# Mutating a minibinder against a RusA family endonuclease

The target is a RusA family crossover junction endodeoxyribonuclease from Bacillota.

Target sequence: MRNSFFIAMRVPTATHQEHKVSVVHGKPRFYEPPEVKDARQSYMAHLSKYAPREPWQGPIRLEVKFLYRDESLLTEWAWKTTKPDTDNMIKLLKDCMTRTGFWKDDCQVVSEQVEKFYSRDHEGVYIVVRTLA

Starting binder: QDEADRAIRAYAARARERAMRQLARRNPTNPEEAEQAVEEIFEDLADEFNSMGYDSPDEEEKMLFAIFDIIREVREEARRRL

The predicted pose of the binder on its target:
Amino acid sequence: MRNSFFIAMRVPTATHQEHKVSVVHGKPRFYEPPEVKDARQSYMAHLSKYAPREPWQGPIRLEVKFLYRDESLLTEWAWKTTKPDTDNMIKLLKDCMTRTGFWKDDCQVVSEQVEKFYSRDHEGVYIVVRTLA
Amino acid sequence: QDEADRAIRAYAARARERAMRQLARRNPTNPEEAEQAVEEIFEDLADEFNSMGYDSPDEEEKMLFAIFDIIREVREEARRRL
Repeated sequence: MRNSFFIAMRVPTATHQEHKVSVVHGKPRFYEPPEVKDARQSYMAHLSKYAPREPWQGPIRLEVKFLYRDESLLTEWAWKTTKPDTDNMIKLLKDCMTRTGFWKDDCQVVSEQVEKFYSRDHEGVYIVVRTLA
Repeated sequence: QDEADRAIRAYAARARERAMRQLARRNPTNPEEAEQAVEEIFEDLADEFNSMGYDSPDEEEKMLFAIFDIIREVREEARRRL
């Protein structure tokens, strides 16, 4: 089984690894940066439309391309070699894919390819998810 | 192959016309409004792309790039009208 789709959205540059801490009424409080919260909401809304009727079982391959818009580029799909790190970016996406029902547990993702690019005129996330057995 | 390419070009031509009419209806008057209009048109085209079936990864990629070309043109037109 195979599913692929493009989510037109701003890709966050902050990650959940960047925990924010404040003191409210003398107590420390952890909170999610607003950019990450907005990205989570976008992921949840878009992913719910493409999740399979029942969570896929068995081994899964996940391929993700993150596109960051930069109009100064001469070449489309130039590699992005700056923060954020791909492992931080994929953690939020996989959490949302688990919550929307692509699989039962993200440990089922046994193979993944994560790439990040600049695009002159476009931003978003291209996702391909498929069963291996 | 040639049939798939013709179908993609025909869709792209119709989608471009719809996107330009949507831009004209919004009639943005400043850069912030123009970018908002482009973003909304892009979301609509992405939803269409996601709803279509493709026989191969190559056809899927060609369609995605056709949509990207339309959005580039829409953005250029939005800026020209300012």

All structures and changes in binding described here are computed predictions, not measurements.

## 1. Asn50→His and Arg72→Glu

In the binder's second helix, Asn50 touches the target's Phe5 and hydrogen-bonds to its Tyr50 and Phe6 backbone. Arg72, in the third helix, lies against target Asp121.

This variant is predicted to bind far worse than the starting design, and cannot be placed reliably. Histidine may not reproduce the amide's hydrogen bonds, and glutamate may repel Asp121. Either could be responsible.

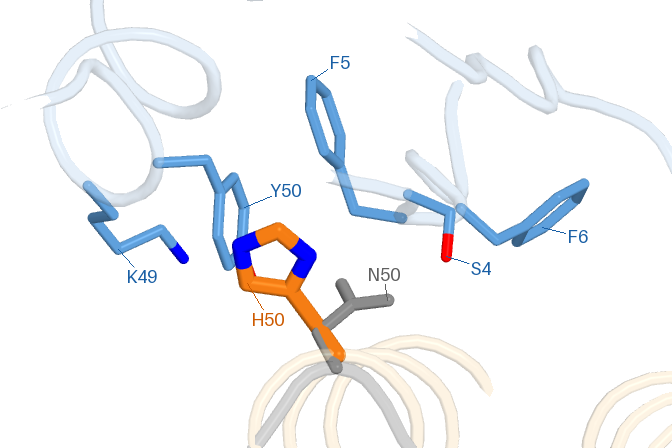
Asn50→His, laid onto the earlier pose near Phe5, Phe6 and Tyr50, with the old side chain gray, the new one orange and target residues blue. Here and below, any dashes link polar atoms that lie close in one sampled model; the discussion ignores those that don't recur across predictions.

## 2. Glu35→Lys and Phe65→Asn

Binder Glu35, in the second helix, forms a salt bridge with target Arg69 and sits near target Glu71. Phe65, in the third, rests on target Trp77.

Predicted binding is worse, and the variant's position is uncertain. Reversing the charge presumably breaks the salt bridge, while a short, polar asparagine would cover little of the tryptophan.

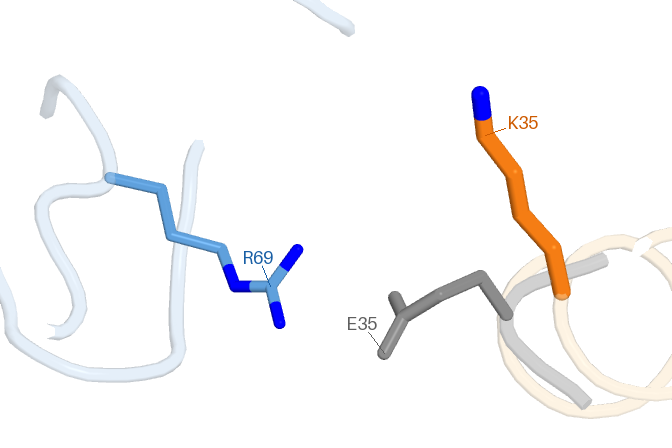
Glu35→Lys with target Arg69.

## 3. Glu60→Arg and Phe65→Asn

Glu60, early in the binder's third helix, pairs with target Arg2 and hydrogen-bonds to Ser4 and Tyr126. Its mutation accompanies the same replacement of Phe65 beside Trp77.

The pair is predicted to bind far worse, with no dependable binding geometry. Arginine would face another positive charge and cannot accept hydrogen bonds as a carboxylate does, which probably adds to any cost of Asn65.

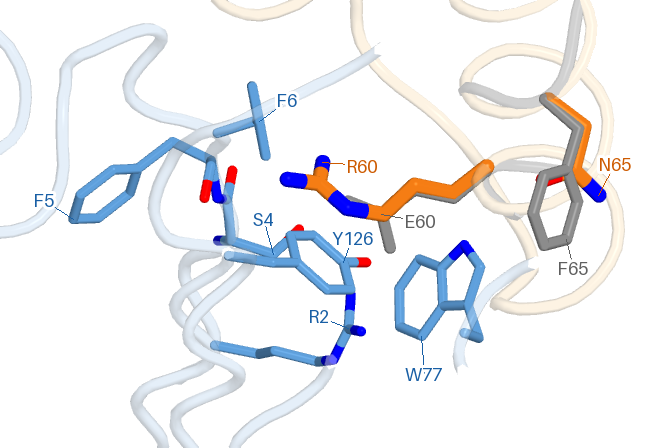
Glu60→Arg and Phe65→Asn, laid onto the earlier pose near target Arg2, Ser4, Trp77 and Tyr126.

## 4. Phe42→Met and Phe68→Leu

These binder rings reach one patch from different helices. Phe42 touches target Phe6, Ala8 and His122. Phe68 touches Phe6, Leu67, Trp77 and His122, and its backbone hydrogen-bonds to His122.

The model predicts far worse binding and settles on no clear arrangement. Both replacements are hydrophobic, but removing the two rings together may leave the patch poorly filled.

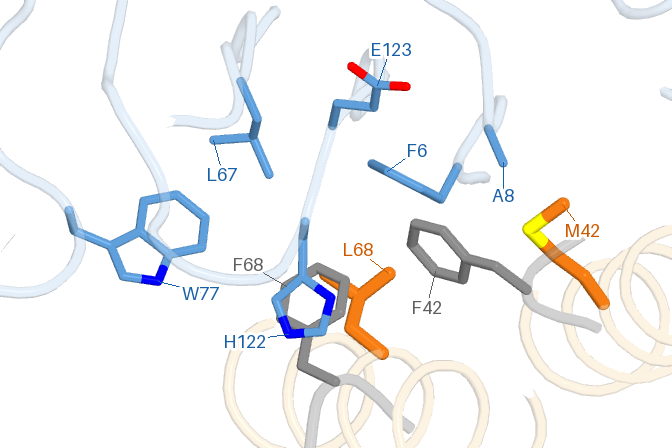
Phe42→Met and Phe68→Leu around target Phe6, Ala8, Leu67, Trp77 and His122.

## 5. Ile71→Gly

Ile71, in the binder's third helix, presses against His122 on a target loop. Glycine removes the side chain entirely.

This variant is predicted to bind far better and becomes the best design so far. The Gly71 backbone hydrogen-bonds to His122, while Phe68 loses its equivalent bond. Binder Asn50 gains side-chain contact with Phe6, Leu64 reaches Trp77, and Arg72 nears the like-charged target Arg120. Glycine usually destabilizes a helix, but here removing bulk probably lets the surfaces settle together.

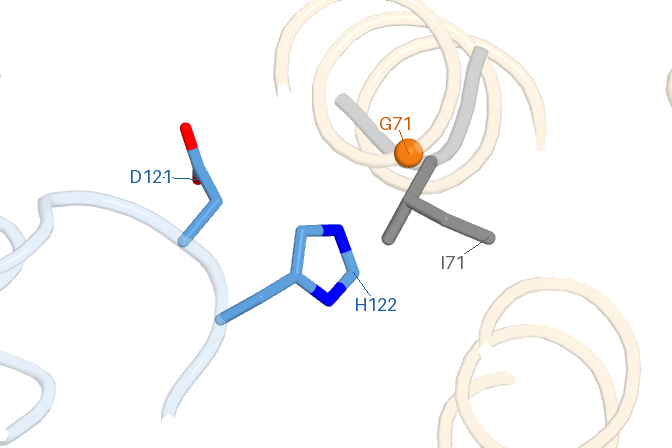
Ile71→Gly beside target Asp121 and His122.

## 6. Ala46→Met and Arg72→Asn

Ala46, in the binder's second helix, only grazes target Phe6 and Ala8. Arg72 lies against Asp121, near Arg120, with a backbone hydrogen bond to His122.

Predicted binding is far worse than for the best design so far, and no reliable complex emerges. Methionine may crowd a tight space, or asparagine may lack the reach and charge that suit Asp121.

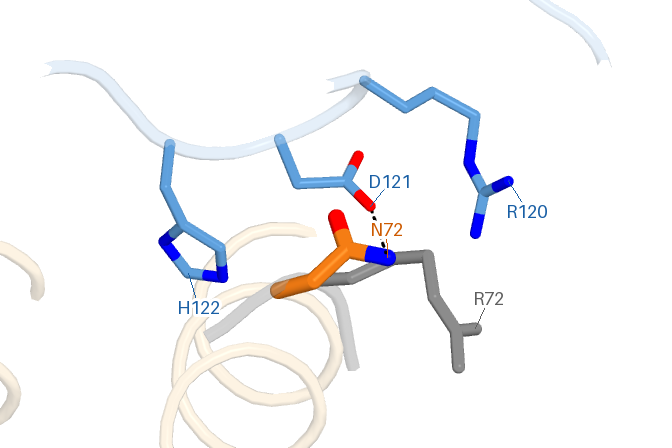
Arg72→Asn beside target Arg120, Asp121 and His122.

## 7. Phe42→Asp

This mutation puts a short, acidic side chain where the binder's ring meets target Phe6, Ala8 and His122.

On its own it is predicted to make binding far worse, leaving the binder's placement unresolved. Burying a charge against this largely nonpolar patch is the likely cost.

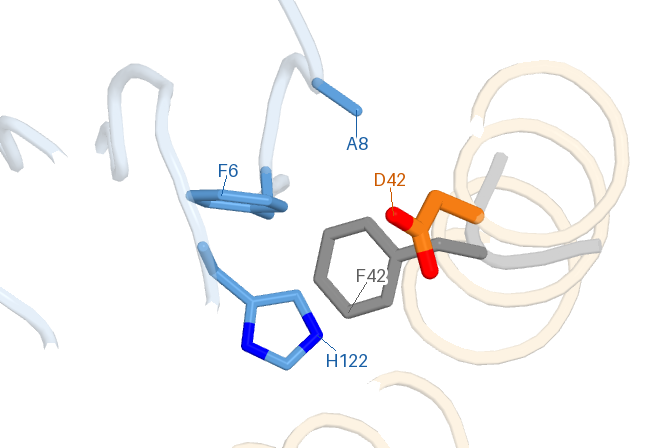
Phe42→Asp with target Phe6, Ala8 and His122.

## 8. Phe42→Gln and Gly71→Ile

A neutral amide replaces the binder's ring beside target Phe6, Ala8 and His122. Gly71, whose backbone bonds to His122, returns to isoleucine.

The variant is predicted to bind far worse, without a trustworthy structure. Restoring isoleucine presumably undoes the earlier gain, and a polar residue at 42 may compound the loss.

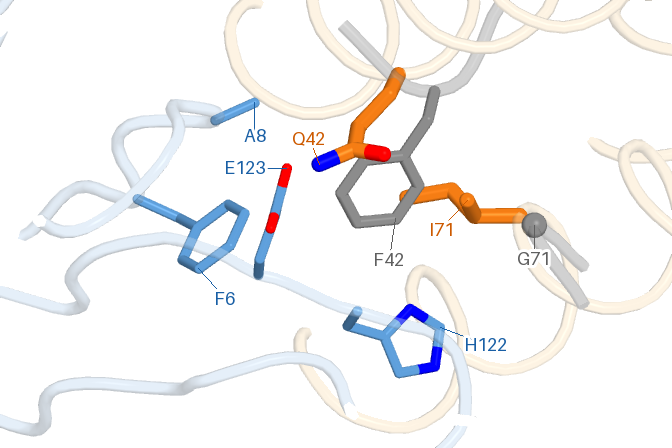
Phe42→Gln and Gly71→Ile around target Phe6, Ala8 and His122.

## 9. Phe42→Tyr and Arg72→Glu

Tyrosine adds a hydroxyl to the binder ring that touches target Phe6, Ala8 and His122. Glutamate reverses the charge of Arg72 beside Asp121.

Again the prediction is far worse binding, with the pose in doubt. The hydroxyl may fit poorly, but Glu72 also appears in the first variant and could repel Asp121, so tyrosine cannot be judged separately.

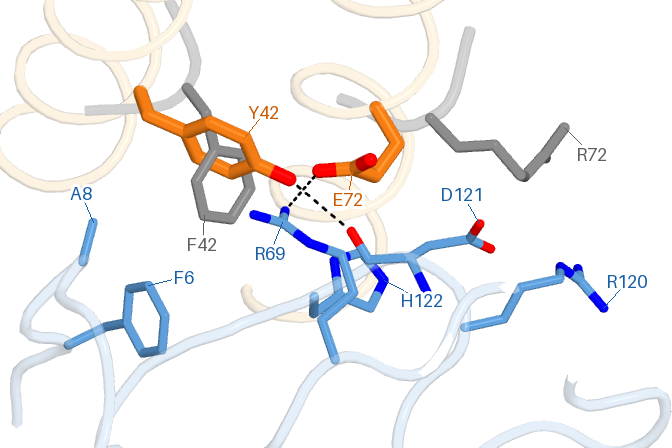
Phe42→Tyr and Arg72→Glu near target Phe6, Ala8, Asp121 and His122.

## 10. Asp55→Glu

Asp55 lies in the loop between the binder's second and third helices, with no lasting target contact.

Predicted binding is essentially unchanged, and the mutation is not kept. Glu55 also stays clear of the target, as might be expected of so conservative a swap. Elsewhere, binder Glu76 forms a salt bridge with target Arg120, without evident benefit.

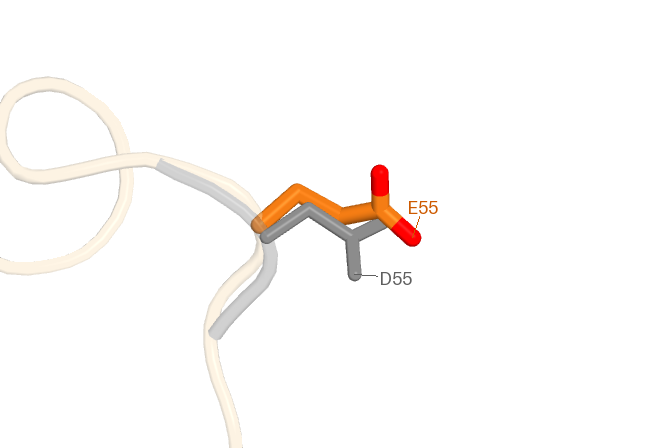
Asp55→Glu, with no target residue close enough to draw.

## 11. Phe65→Lys and Asp69→Arg

Both positions are in the binder's third helix. Phe65 rests on target Trp77, while Asp69 makes no consistent contact.

Together the mutations are predicted to bind better, and both are carried forward. Lys65 still lies against Trp77, and binder Arg69 remains free of the target. Binder Ala46 now meets Phe6, and Glu61 meets Trp77. Lysine's long chain may cover the tryptophan as asparagine could not, but neither mutation can claim the gain alone.

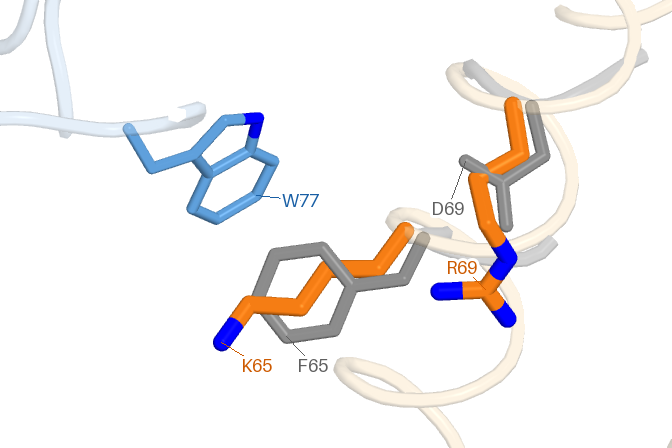
Phe65→Lys and Asp69→Arg with target Trp77.

## 12. Glu43→Val and Phe68→Leu

Glu43, in the binder's second helix, just brushes target Ala8. Phe68 now contacts Phe6, Trp77, Ser119 and His122.

This variant is predicted to bind worse. Val43 remains marginal, while Leu68 touches Leu67 and Trp77 but no longer Phe6, Ser119 or His122. The new contacts of binder Ala46 and Glu61 also disappear. Looser packing may be responsible, and so may valine's poor fit to a helix.

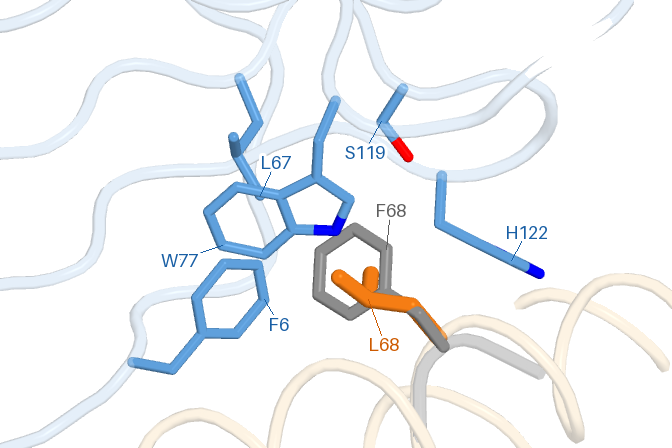
Phe68→Leu among target Phe6, Leu67, Trp77, Ser119 and His122.

## 13. Pro57→Glu and Phe68→Leu

Pro57 begins the binder's third helix and has no regular target partner. Leucine again replaces the ring between target Phe6, Trp77, Ser119 and His122.

Predicted binding stays about level, so neither mutation is adopted. Glu57 pairs with target Arg130 but also approaches target Glu63. Leu68 keeps Phe6, Trp77 and His122, while binder Ala46 loses Phe6 and Arg75 loses its hydrogen bond to the Asp121 backbone. Leucine appears tolerable here, although gains and losses may be cancelling.

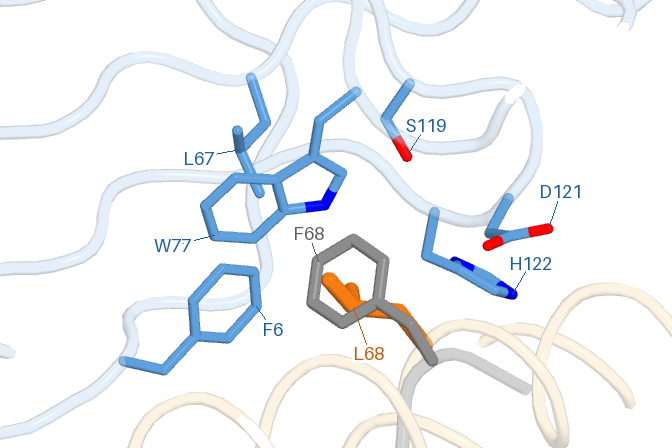
Phe68→Leu with target Phe6, Trp77, Ser119 and His122.

## 14. Arg79→Gln

Near the binder's C-terminus, Arg79 forms a salt bridge with target Glu71 but also sits close to target Arg69.

The model predicts much the same binding, and arginine stays. Gln79 has no persistent contact. Removing an attraction and a repulsion together plausibly changes little.

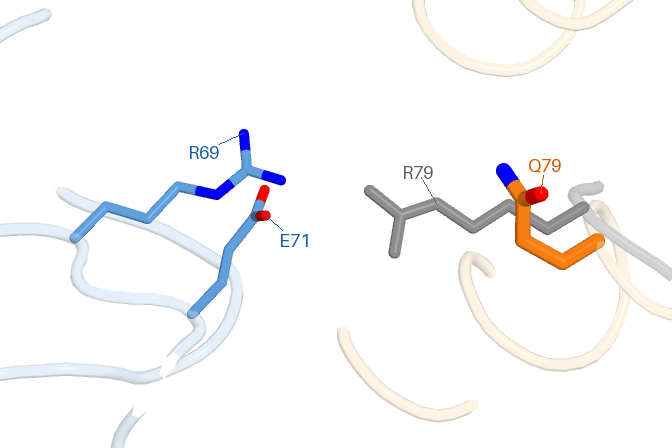
Arg79→Gln with target Arg69 and Glu71.

## 15. Phe42→Gln and Arg79→Tyr

Glutamine replaces the binder ring against target Phe6, Ala8 and His122. Tyrosine replaces the arginine near target Arg69 and Glu71.

Far worse binding is predicted. Gln42 retains only His122, and Tyr79 does not engage the target. Binder Ala46 loses Phe6, Phe68 loses Ser119, and Gly71 loses its hydrogen bond. Since Arg79 seemed dispensable in the previous variant, polarity at 42 is the likelier cause.

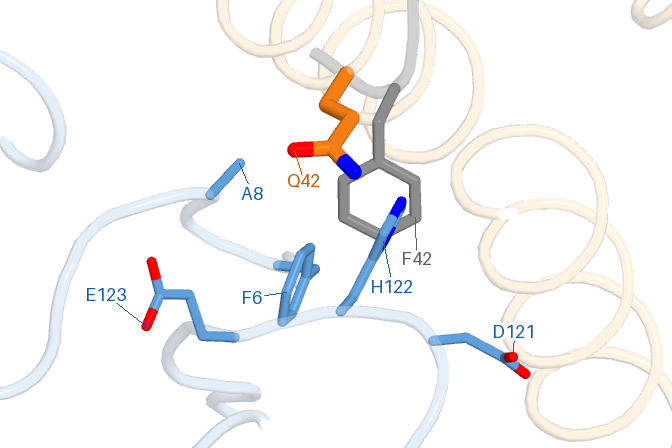
Phe42→Gln with target Phe6, Ala8 and His122.

## 16. Glu60→Val

Binder Glu60 forms a salt bridge with target Arg2, hydrogen-bonds to Ser4 and Tyr126, and lies against the Tyr126 ring.

With valine, the design is predicted to bind far worse. Only the nonpolar contact with Tyr126 survives. This single mutation suggests that the carboxylate's network is an anchor, in keeping with the earlier Arg60 variant.

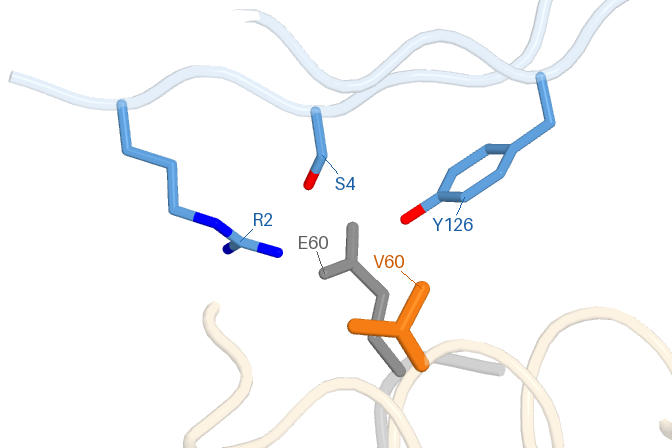
Glu60→Val with target Arg2, Ser4 and Tyr126.

## 17. Glu61→Leu and Phe68→Leu

In the binder's third helix, Glu61 touches target Trp77. Phe68 contacts Trp77 too, along with Phe6, Ser119 and His122.

The pair is predicted to bind better and becomes the best design so far. Leu61 rests on Trp77, and Leu68 keeps all those partners except Ser119. Binder Glu43 gains a hydrogen bond to His46, binder Arg69 pairs with target Glu76, and Arg75 meets target Arg69. Meanwhile Ala46 loses Phe6, Leu64 loses Trp77, and Gly71 loses its hydrogen bond.

Leucine probably suits the tryptophan better than glutamate does. No earlier Leu68 variant improves the prediction, which points toward Leu61, but neither mutation is tested alone.

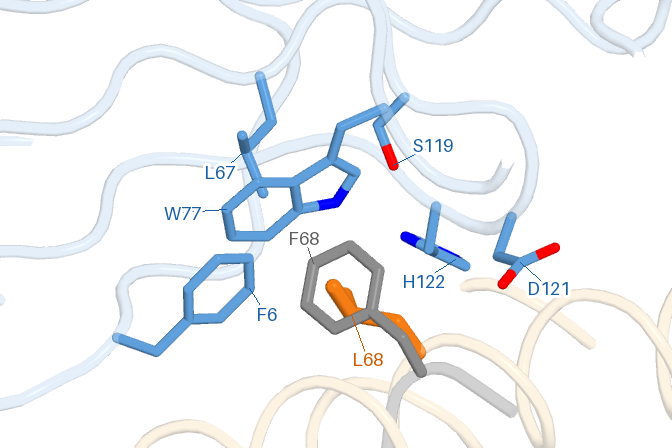
Phe68→Leu beside target Phe6, Trp77, Ser119 and His122.

## 18. Phe42→Leu

A smaller hydrophobic side chain replaces the binder ring touching target Phe6, Ala8 and His122.

Predicted binding holds roughly steady, and Phe42 is retained. Leu42 touches only His122, while binder Asp47 gains a hydrogen bond to target Tyr50. Glutamine lost the same contacts at 42, so nonpolar character may matter more than the ring, although the surrounding design differs.

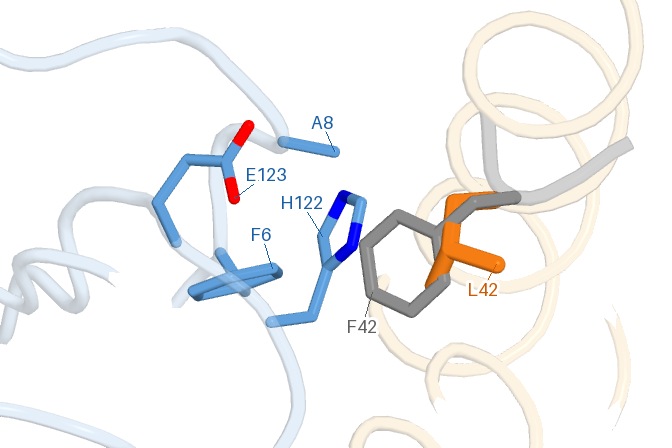
Phe42→Leu with target Phe6, Ala8 and His122.

## The final design

Variant 17 is the best overall and is predicted to bind far better than the start, with a confidently modelled interface. It carries Glu61→Leu, Phe65→Lys, Phe68→Leu, Asp69→Arg and Ile71→Gly, all in the third helix.

Final sequence: QDEADRAIRAYAARARERAMRQLARRNPTNPEEAEQAVEEIFEDLADEFNSMGYDSPDEELKMLKAILRIGREVREEARRRL

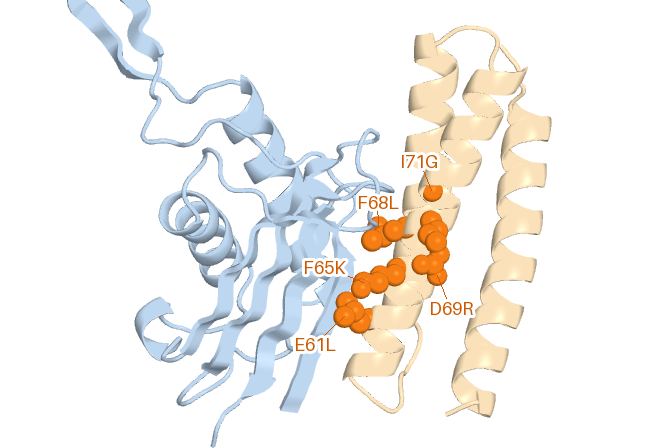
The final complex, with the target pale blue, the binder pale orange and side chains that differ from the start as orange spheres.

## What this target wants from a binder

The predictions favor nonpolar cover over target Phe6, Trp77 and His122. Binder position 42 takes phenylalanine or leucine, and position 68 can take either, depending on the other mutations. Leu64 lies against Phe6, while Leu61 and the long chain of Lys65 cover Trp77. At 71, beside His122, they favor glycine over isoleucine, probably for the room it leaves, since its hydrogen bond is absent from the final design.

The clearest polar anchor is binder Glu60, facing target Arg2, Ser4 and Tyr126. Asn50 at the Phe6 backbone, Arg72 at Asp121 and Glu35 at target Arg69 also seem worth keeping, though they are only mutated in pairs. Binder positions 55 and 79 appear more forgiving.

The predictions argue against acidic or polar side chains at binder position 42, losing the carboxylate at 60 and restoring bulk at 71. More tentatively, they disfavor asparagine at 65 and an acid at 72.